The target is a phage repressor protein, or possibly a single domain of one. The site is a patch of helix, loop and strand that offers exposed backbone, some hydrophobic surface and positively charged side chains. The binder is a nanobody of 112 residues.

Target sequence: MRNYKLEKLQNGEIFVTSEKGNSMTPLIKSGQKHKLAPVKWEYCNKKDIVYCKVKGNFYTHLVKAKNDDKGLLIGNNKGGTNGWTKQVYGRVIEVL

Starting nanobody: EVQLVESGGGLVQAGGSLRLSCVASGIGANLYWMAWYRQPPGNERDWVATIKGDKTTYADSVKGRFTVSRDNAKNTLYLQMNSLEPEDTATYYCWDIDRMIWGQGTLVTVSS

Predicted starting complex, target first:
């Protein structure tokens, strides 16, 4: 299964995308355009919105915490958490 | 603090060639994950090519004409541009993706 977001980010591309779902409202509404740029987890900070993989699943979610050994704690904007990961591929740099 | 300086831009006739250089300097500089972008007049920056480790990838519009290479001893990234077309006219930027640092750009003008 092709993952076009991951391919573009790994190519070093900055691009506009969208996704459906309400887990990040009101920061990003379902279908709302946003710009992703490549990033390494080490450059991310709390409250950044990142495109990442946690326990085999891809998310565009919030950085809740940062730990040098575990990476970033990822969670939605509804109080849920996905877990810790260093598999961070992009950061939202603009919501359109 | 890492700095990137592009050079090698200029005016060239269609069909011609140029080689751009991007010299990285400063503590911690390396060229592991780098990209070339270009900004045509009045437009957004467009991706041109990427090198990550030993792997290179290219935008469809430049594939076969442009080649990215690296000289680690000189901390220099190159973009060899052949068979230039007027549509290649742009300011070309190198981007250190790991460090989120852009160079200042070098202007390439391709005349018909």
């Amino acid at each position: 299964m092709r993952n076009y977001k991951l391919e573009k980010l790994q190519n070093g591309e900055i691009f506009v995308t969208s996704e459906k779902g309400n887990s990040m409202t009101p920061l990003i509404k379902s279908g709302q355009k946003h710009k992703l740029a490549p990033v390494k987890w080490e450059y991310c900070n709390k409250k950044d919105i990142v495109y990442c993989k946690v326990k085999g699943n891809f998310y565009t979610h919030l950085v809740k915490a940062k730990n040098d050994d575990k990476g970033l704690l990822i969670g939605n904007n509804k109080g849920g958490t996905n877990g810790w990961t260093k598999q961070v591929y992009g950061r939202v740099i603009e919501v359109l | 603090e890492v700095q990137l300086v592009e050079s090698g831009g200029g005016l060239v006739q269609a069909g011609g060639s140029l080689r751009l250089s991007c010299v990285a300097s400063g503590i911690g500089a390396n060229l592991y994950w780098m990209a070339w972008y270009r900004q045509p007049p009045g437009n957004e920056r467009d991706w041109v090519a990427t090198i990550k480790g030993d792997k290179t990838t290219y935008a469809d519009s430049v594939k076969g004409r442009f080649t990215v290479s690296r000289d680690n001893a000189k901390n220099t990234l190159y973009l060899q541009m052949n068979s230039l077309e007027p549509e290649d006219t742009a300011t070309y930027y190198c981007w250190d993706i790991d460090r989120m640092i852009w160079g200042q750009g070098t202007l390439v003008t391709v005349s018909s």

Both chains are numbered sequentially, not by an antibody scheme. Every structure and outcome here is a computational prediction, and none comes from an assay.

In the starting model, the binder's Trp33 rests against target Gln10 and Pro38, while Tyr37 and Thr50 hydrogen-bond to the target backbone. Binder Trp95 and Trp102 cover target Ile14, and binder Glu44 and Asp98 form salt bridges with target Lys35 and Lys40, respectively. Each mutant makes one swap in the parent sequence, meaning the best design so far.

## Mutant 1: Asp98Gly

Q: What is the effect of Asp98Gly on predicted affinity?

A: Predicted affinity decreases. Asp98, in CDR3, lies against target Lys40 and pairs with its charge. Glycine has no side chain to do either job, and the model finds no reliable way to dock this mutant, so its contacts cannot be read.

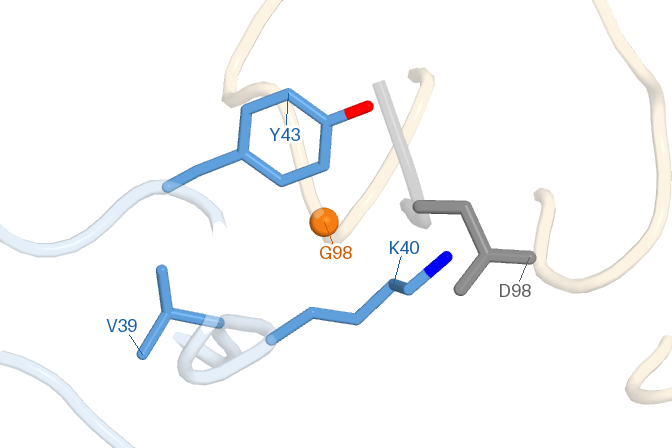
Asp98Gly near target Val39, Lys40 and Tyr43, with the old side chain gray, the new residue orange and the target's residues blue. In every panel, a dashed line is a polar contact in that particular model; the description keeps to bonds found in a majority of the models.

## Mutant 2: Arg99Ser

Q: In which direction does Arg99Ser push predicted binding?

A: Nowhere; it stays about where it was. Arginine and serine both just graze target Tyr43 from this CDR3 position, so the long, positive side chain seems to contribute little. The parent sequence keeps Arg99.

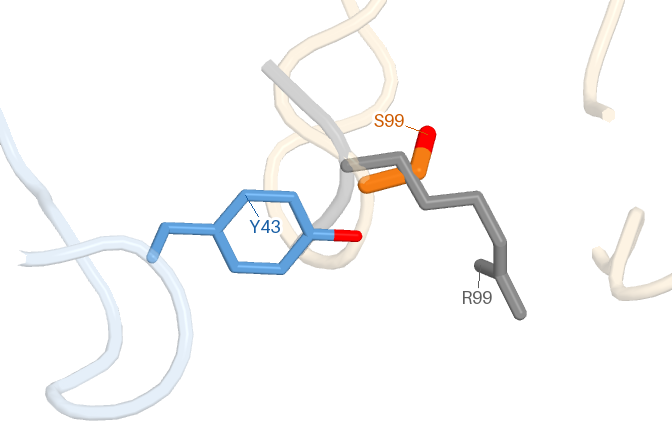
Arg99Ser beside target Tyr43.

## Mutant 3: Thr57Ile

Q: Does Thr57Ile leave predicted affinity unchanged?

A: No, predicted affinity increases. This CDR2 position only brushes target Asn11, before and after, so the contacts do not explain the gain. Isoleucine is larger and more hydrophobic, and may cover that edge of the site better. Ile57 joins the parent sequence.

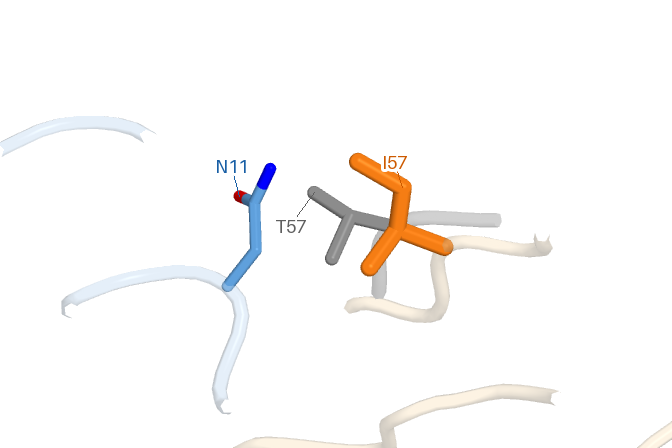
Thr57Ile beside target Asn11.

## Mutant 4: Tyr32Asp

Q: How does Tyr32Asp affect modelled affinity?

A: Modelled affinity increases. Tyr32, in CDR1, has no lasting contact with the target, whereas aspartate comes just within reach of target Lys40, where a negative charge is plausibly welcome. Binder Trp33 gains contact with Pro38 and Lys40, and Trp47 with Asn11. The Glu44 salt bridge to target Lys35 goes, as does contact between binder Met100 and target Tyr43. Asp32 is carried forward.

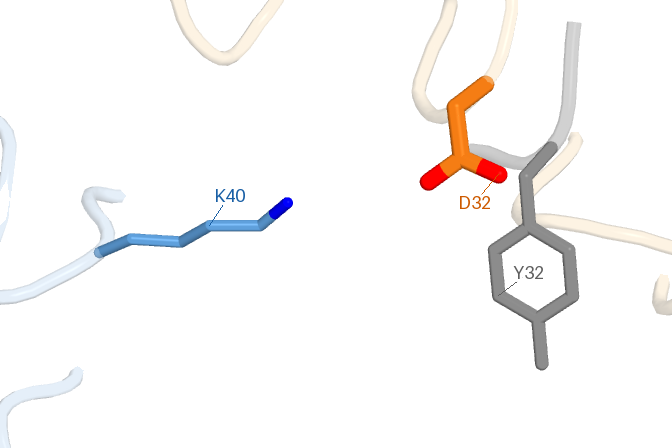
Tyr32Asp beside target Lys40.

## Mutant 5: Asp98Asn

Q: Which way does Asp98Asn move predicted binding?

A: Upward. Asparagine gives up the salt bridge to target Lys40 but still nestles against Lys40 and Tyr43. It now hydrogen-bonds to the backbone of Lys40, and its own backbone bonds to target Arg91. Elsewhere, binder Lys52 gains a hydrogen bond to the backbone of target Gln10, while Trp33 leaves Pro38.

An amide can donate hydrogen bonds as a carboxylate cannot, and with Asp32 nearby, a charge here may be dispensable. Asn98 enters the parent sequence.

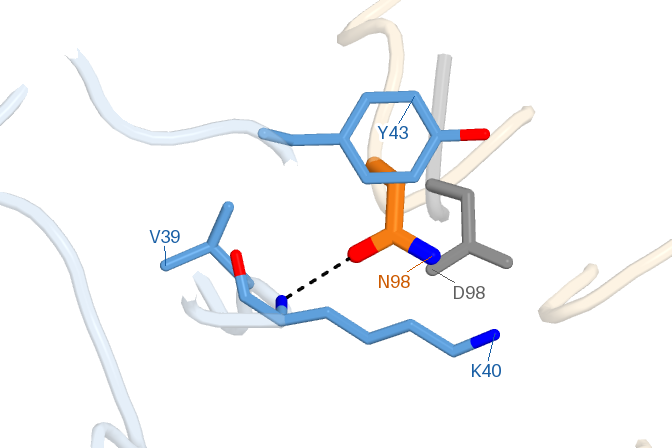
Asp98Asn near target Val39, Lys40 and Tyr43.

## Mutant 6: Ile57Asn

Q: Does Ile57Asn leave predicted affinity intact?

A: No, predicted affinity drops sharply. In the current parent sequence, Ile57 sits snugly against target Asn11, while the polar replacement only skims it. The Lys52 bond to target Gln10 also goes, and Trp33 returns to Pro38. Nonpolar bulk here may help hold CDR2 against the target.

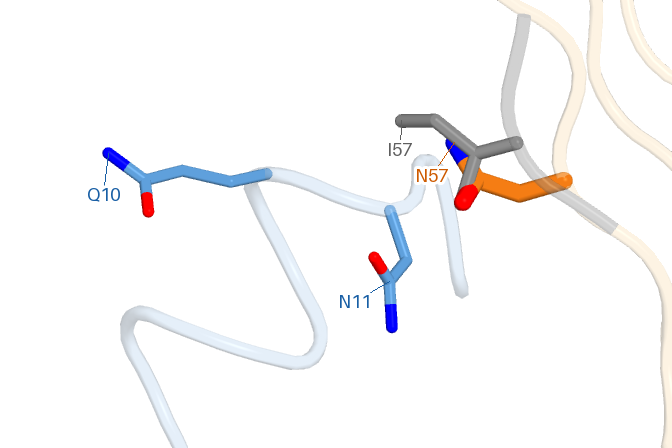
Ile57Asn near target Gln10 and Asn11.

## Mutant 7: Ile57Ser

Q: What does Ile57Ser do to computed affinity?

A: Computed affinity decreases greatly. Serine hardly reaches target Asn11. Trp33 regains Pro38, but Lys52 loses its bond to target Gln10 and Asn98 its bond to target Arg91. Threonine, asparagine and serine all trail isoleucine, which suggests a preference for a hydrophobic side chain.

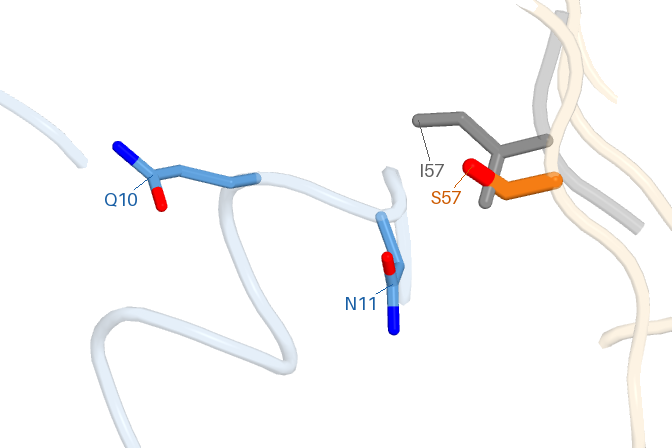
Ile57Ser near target Gln10 and Asn11.

## Mutant 8: Asn30Asp

Q: In which direction does Asn30Asp push modelled binding?

A: Neither way, as far as the model can tell. Neither residue makes lasting contact with the target from this spot in CDR1, so the added charge has no evident partner. Asn30 stays.

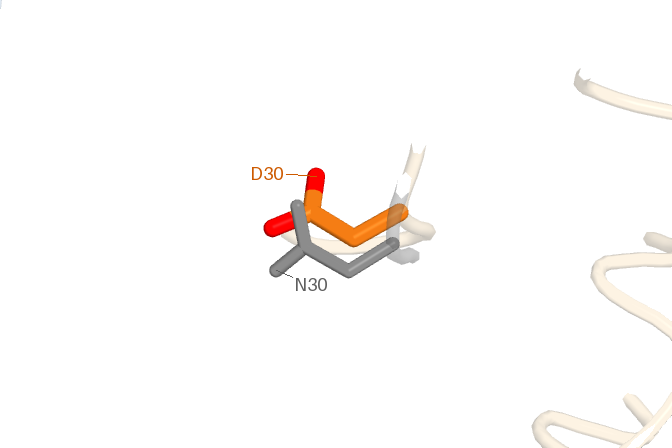
Asn30Asp, with no target residue close enough to draw.

## Mutant 9: Thr50Ser

Q: Is predicted affinity preserved with Thr50Ser?

A: No, predicted affinity drops. Serine keeps this CDR2 position's hydrogen bond to the backbone of target Asn11 but loses the close fit against that residue, probably for want of threonine's methyl group. The bonds from Lys52 to target Gln10 and from Asn98 to target Arg91 also disappear, while Trp33 picks up Pro38.

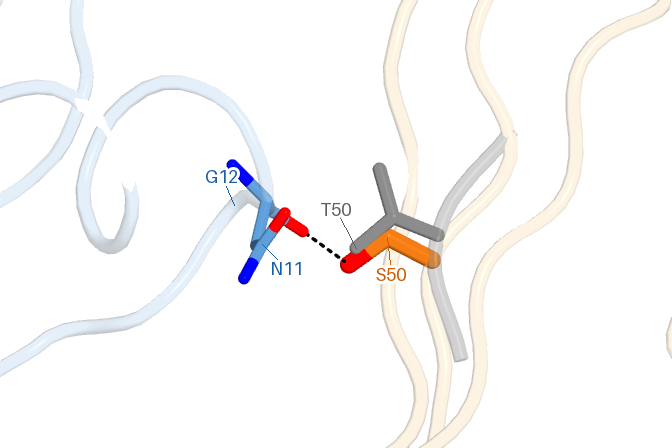
Thr50Ser near target Asn11 and Gly12.

## Mutant 10: Ala29Ile

Q: What is the effect of Ala29Ile on predicted affinity?

A: There is no discernible effect in the prediction. This CDR1 position stays clear of the target with either side chain, so the extra hydrophobic bulk apparently has nothing there to cover. Ala29 stays.

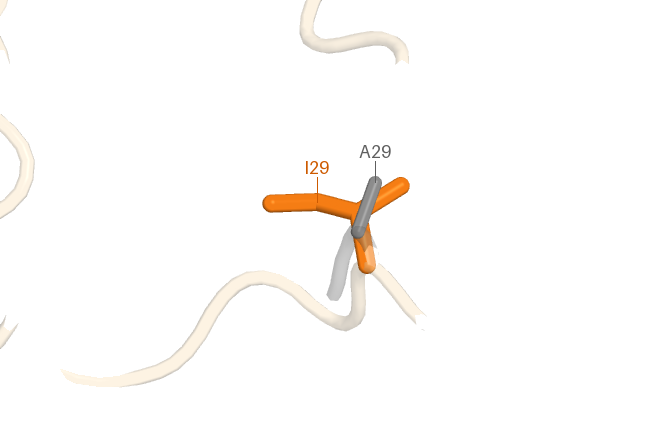
Ala29Ile, with no target residue close enough to draw.

## Mutant 11: Met100Val

Q: Which way does Met100Val push computed binding?

A: Downward. Met100, in CDR3, lies across target Arg91 and Ile93, whereas the shorter valine only grazes Arg91. The whole binder shifts: Tyr37 loses its bonds to the backbone of target Gly12 and Ile14, and Trp47 trades Asn11 for Ile14. Trp33 gains target Pro38 and Val39, evidently too little to compensate.

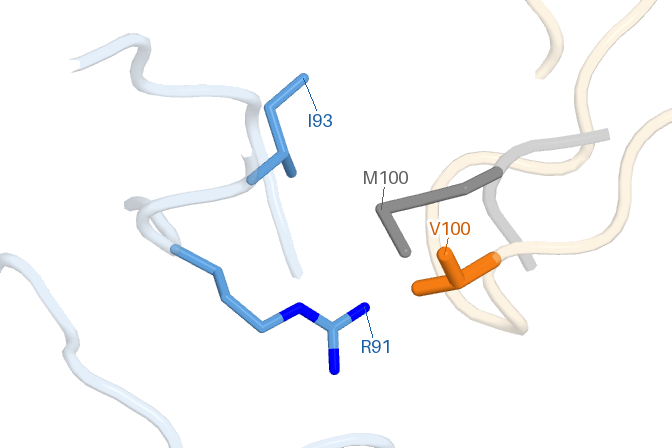
Met100Val near target Arg91 and Ile93.

## Mutant 12: Asp32Ser

Q: Does Asp32Ser leave modelled affinity intact?

A: No, modelled affinity falls steeply. Asp32 by now forms a full salt bridge with target Lys40, and neutral serine makes no lasting contact. Binder Trp33 and Trp95 settle against target Pro38, but the Lys52 bond to Gln10 and the Asn98 bond to Arg91 are lost. The charge pair seems to steady the wider interface.

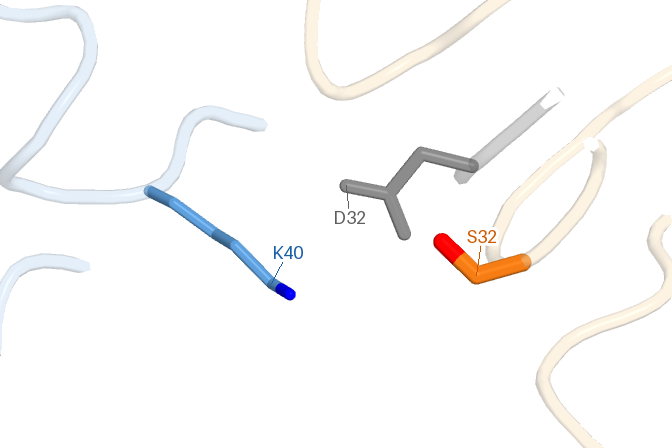
Asp32Ser beside target Lys40.

## Mutant 13: Asn98Val

Q: How does Asn98Val affect predicted affinity?

A: Predicted affinity decreases by a wide margin. Valine still fits against target Lys40 and Tyr43, but the hydrogen bonds to Lys40 and Arg91 vanish, along with the one from Lys52 to target Gln10. Filling the space without polar bonding appears not to be enough.

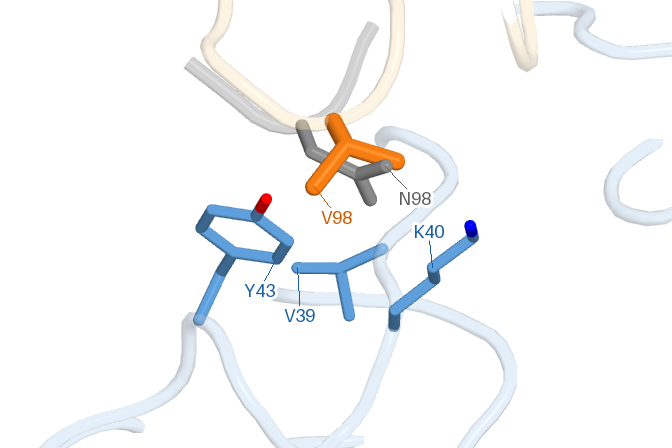
Asn98Val near target Val39, Lys40 and Tyr43.

## Mutant 14: Asp32Glu

Q: In which direction does Asp32Glu push predicted binding?

A: Steeply downward. Glutamate keeps the negative charge, yet holds neither the salt bridge to target Lys40 nor any other lasting contact. Lys52 lets go of target Gln10, while Trp95 gains Pro38. The extra methylene probably misplaces the carboxylate, so geometry seems to matter as well as charge.

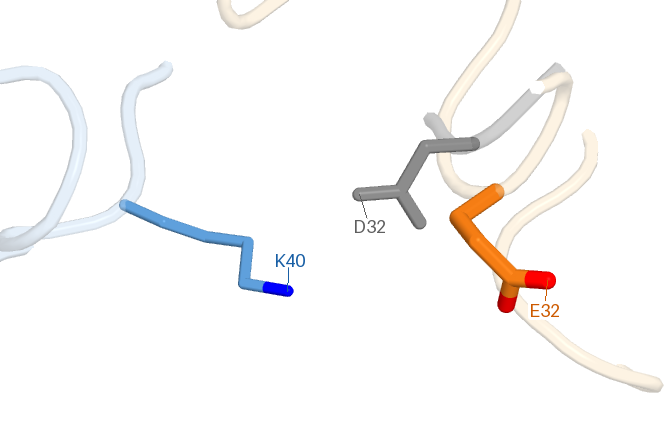
Asp32Glu beside target Lys40.

## Mutant 15: Asn98Arg

Q: Is computed affinity preserved with Asn98Arg?

A: No, computed affinity drops a long way. The model cannot place this mutant on the target with any certainty, so no new contacts can be read. Plausibly, a long, positive side chain fits poorly where asparagine bonded to target Lys40 and Arg91, both positive themselves.

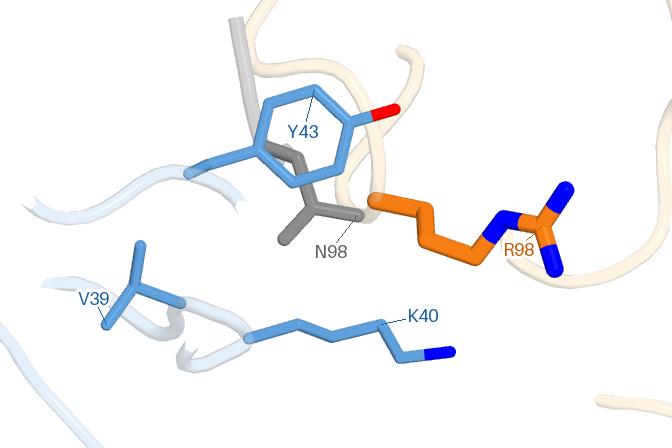
Asn98Arg near target Val39, Lys40 and Tyr43.

## Mutant 16: Asn98Phe

Q: What does Asn98Phe do to modelled affinity?

A: Modelled affinity decreases greatly. The ring rests against target Lys40 and Tyr43, but asparagine's hydrogen bonds are gone. Binder Asp32 also loses its salt bridge to Lys40, and Trp33 its contact with the same lysine, suggesting that the bulky ring disturbs its neighbors' grip.

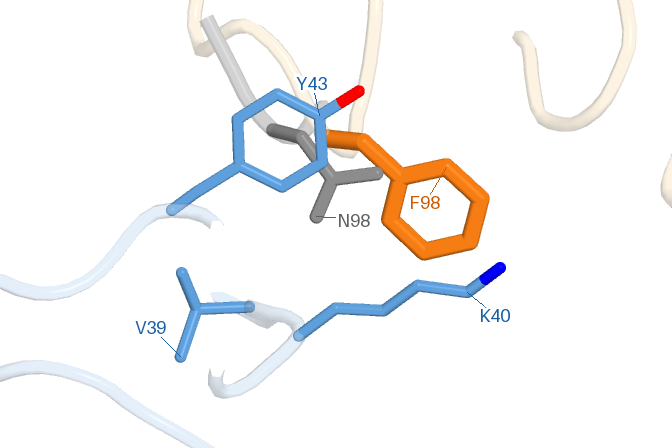
Asn98Phe near target Val39, Lys40 and Tyr43.

## Mutant 17: Asp32Asn

Q: Which way does Asp32Asn move predicted binding?

A: Far downward. Asparagine has aspartate's shape without its charge, and the salt bridge to target Lys40 disappears. As with serine, Trp33 and Trp95 gain target Pro38 while the bonds to Gln10 and Arg91 go. Taken with tyrosine, serine and glutamate, this implies that position 32 needs both a negative charge and a short reach.

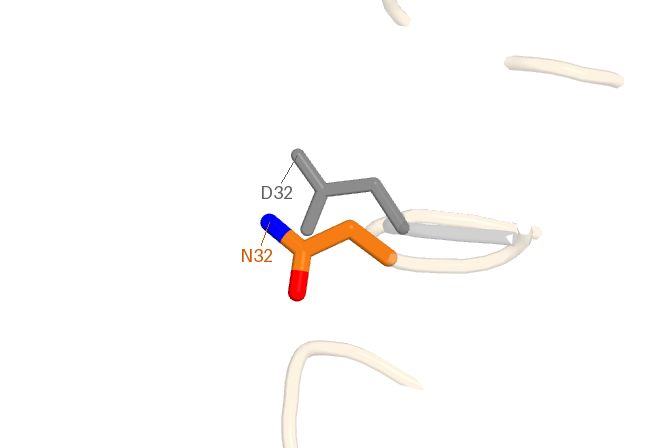
Asp32Asn, with the old binder laid onto the new pose and no target residue close enough to draw.

## Mutant 18: Met100Ile

Q: Does Met100Ile leave predicted affinity intact?

A: No, predicted affinity drops. Isoleucine keeps contact with target Arg91 but misses Ile93, and binder Arg99 moving against target Tyr43 does not make up for it. Like valine, isoleucine is branched and shorter than methionine, whose flexible length seems necessary to span both strand residues.

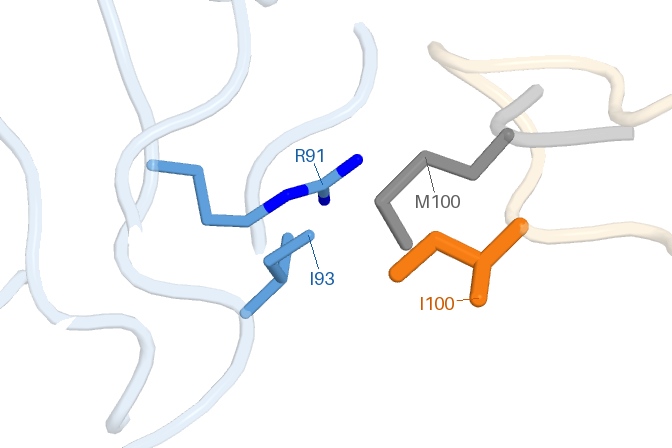
Met100Ile near target Arg91 and Ile93.

## Mutant 19: Arg99Glu

Q: What is the effect of Arg99Glu on computed affinity?

A: Computed affinity decreases sharply. Either side chain only brushes target Tyr43, so direct contact does not explain it. Next door, however, Asn98 loses its bonds to target Lys40 and Arg91, while Lys52 loses Gln10 and Trp33 regains Pro38. Serine was tolerated in an earlier parent sequence, so the trouble may be glutamate unsettling CDR3 more than the absence of arginine.

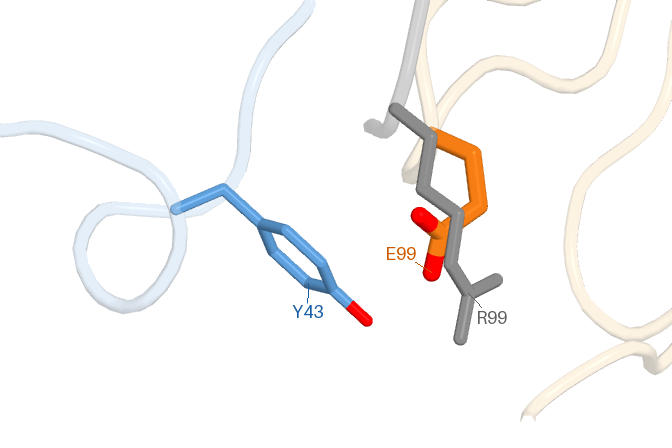
Arg99Glu beside target Tyr43.

## The resulting design

The best design overall is mutant 5, which carries Tyr32Asp, Thr57Ile and Asp98Asn. It is predicted to bind far better than the starting nanobody, and its interface is modelled with confidence.

Final sequence: EVQLVESGGGLVQAGGSLRLSCVASGIGANLDWMAWYRQPPGNERDWVATIKGDKTIYADSVKGRFTVSRDNAKNTLYLQMNSLEPEDTATYYCWDINRMIWGQGTLVTVSS

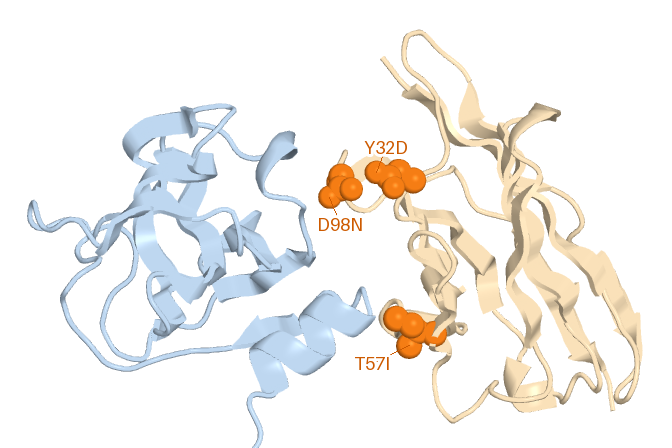
The whole final complex, with the target pale blue, the binder pale orange and the side chains that differ from the start as orange spheres.

## What this target wants

Around target Lys40, the predictions favor a division of labor: a short acid at binder position 32 for the salt bridge, Trp33 against the lysine, and a small neutral amide at 98 to bond with its backbone. Around target Asn11, they favor threonine at 50, with both its hydroxyl and its methyl, and hydrophobic isoleucine at 57. Over target Arg91 and Ile93, they favor long, flexible methionine at 100.

Other binder residues support the modelled interface but are never varied. Tyr37, Trp95 and Trp102 cover target Ile14, Ile97 covers Pro38, and Tyr37, Trp47 and Lys52 hydrogen-bond to the target backbone. The Lys52 bond to Gln10 is missing from many mutants predicted to be weaker, whereas extra tryptophan contact with Pro38 is no guarantee of improvement.

The predictions argue against neutral or longer side chains at 32, serine at 50, small polar residues at 57, glutamate at 99 and branched replacements at 100. At 98, they disfavor glycine, nonpolar side chains and arginine. The swaps tried at 29 and 30, away from the target, make no clear difference.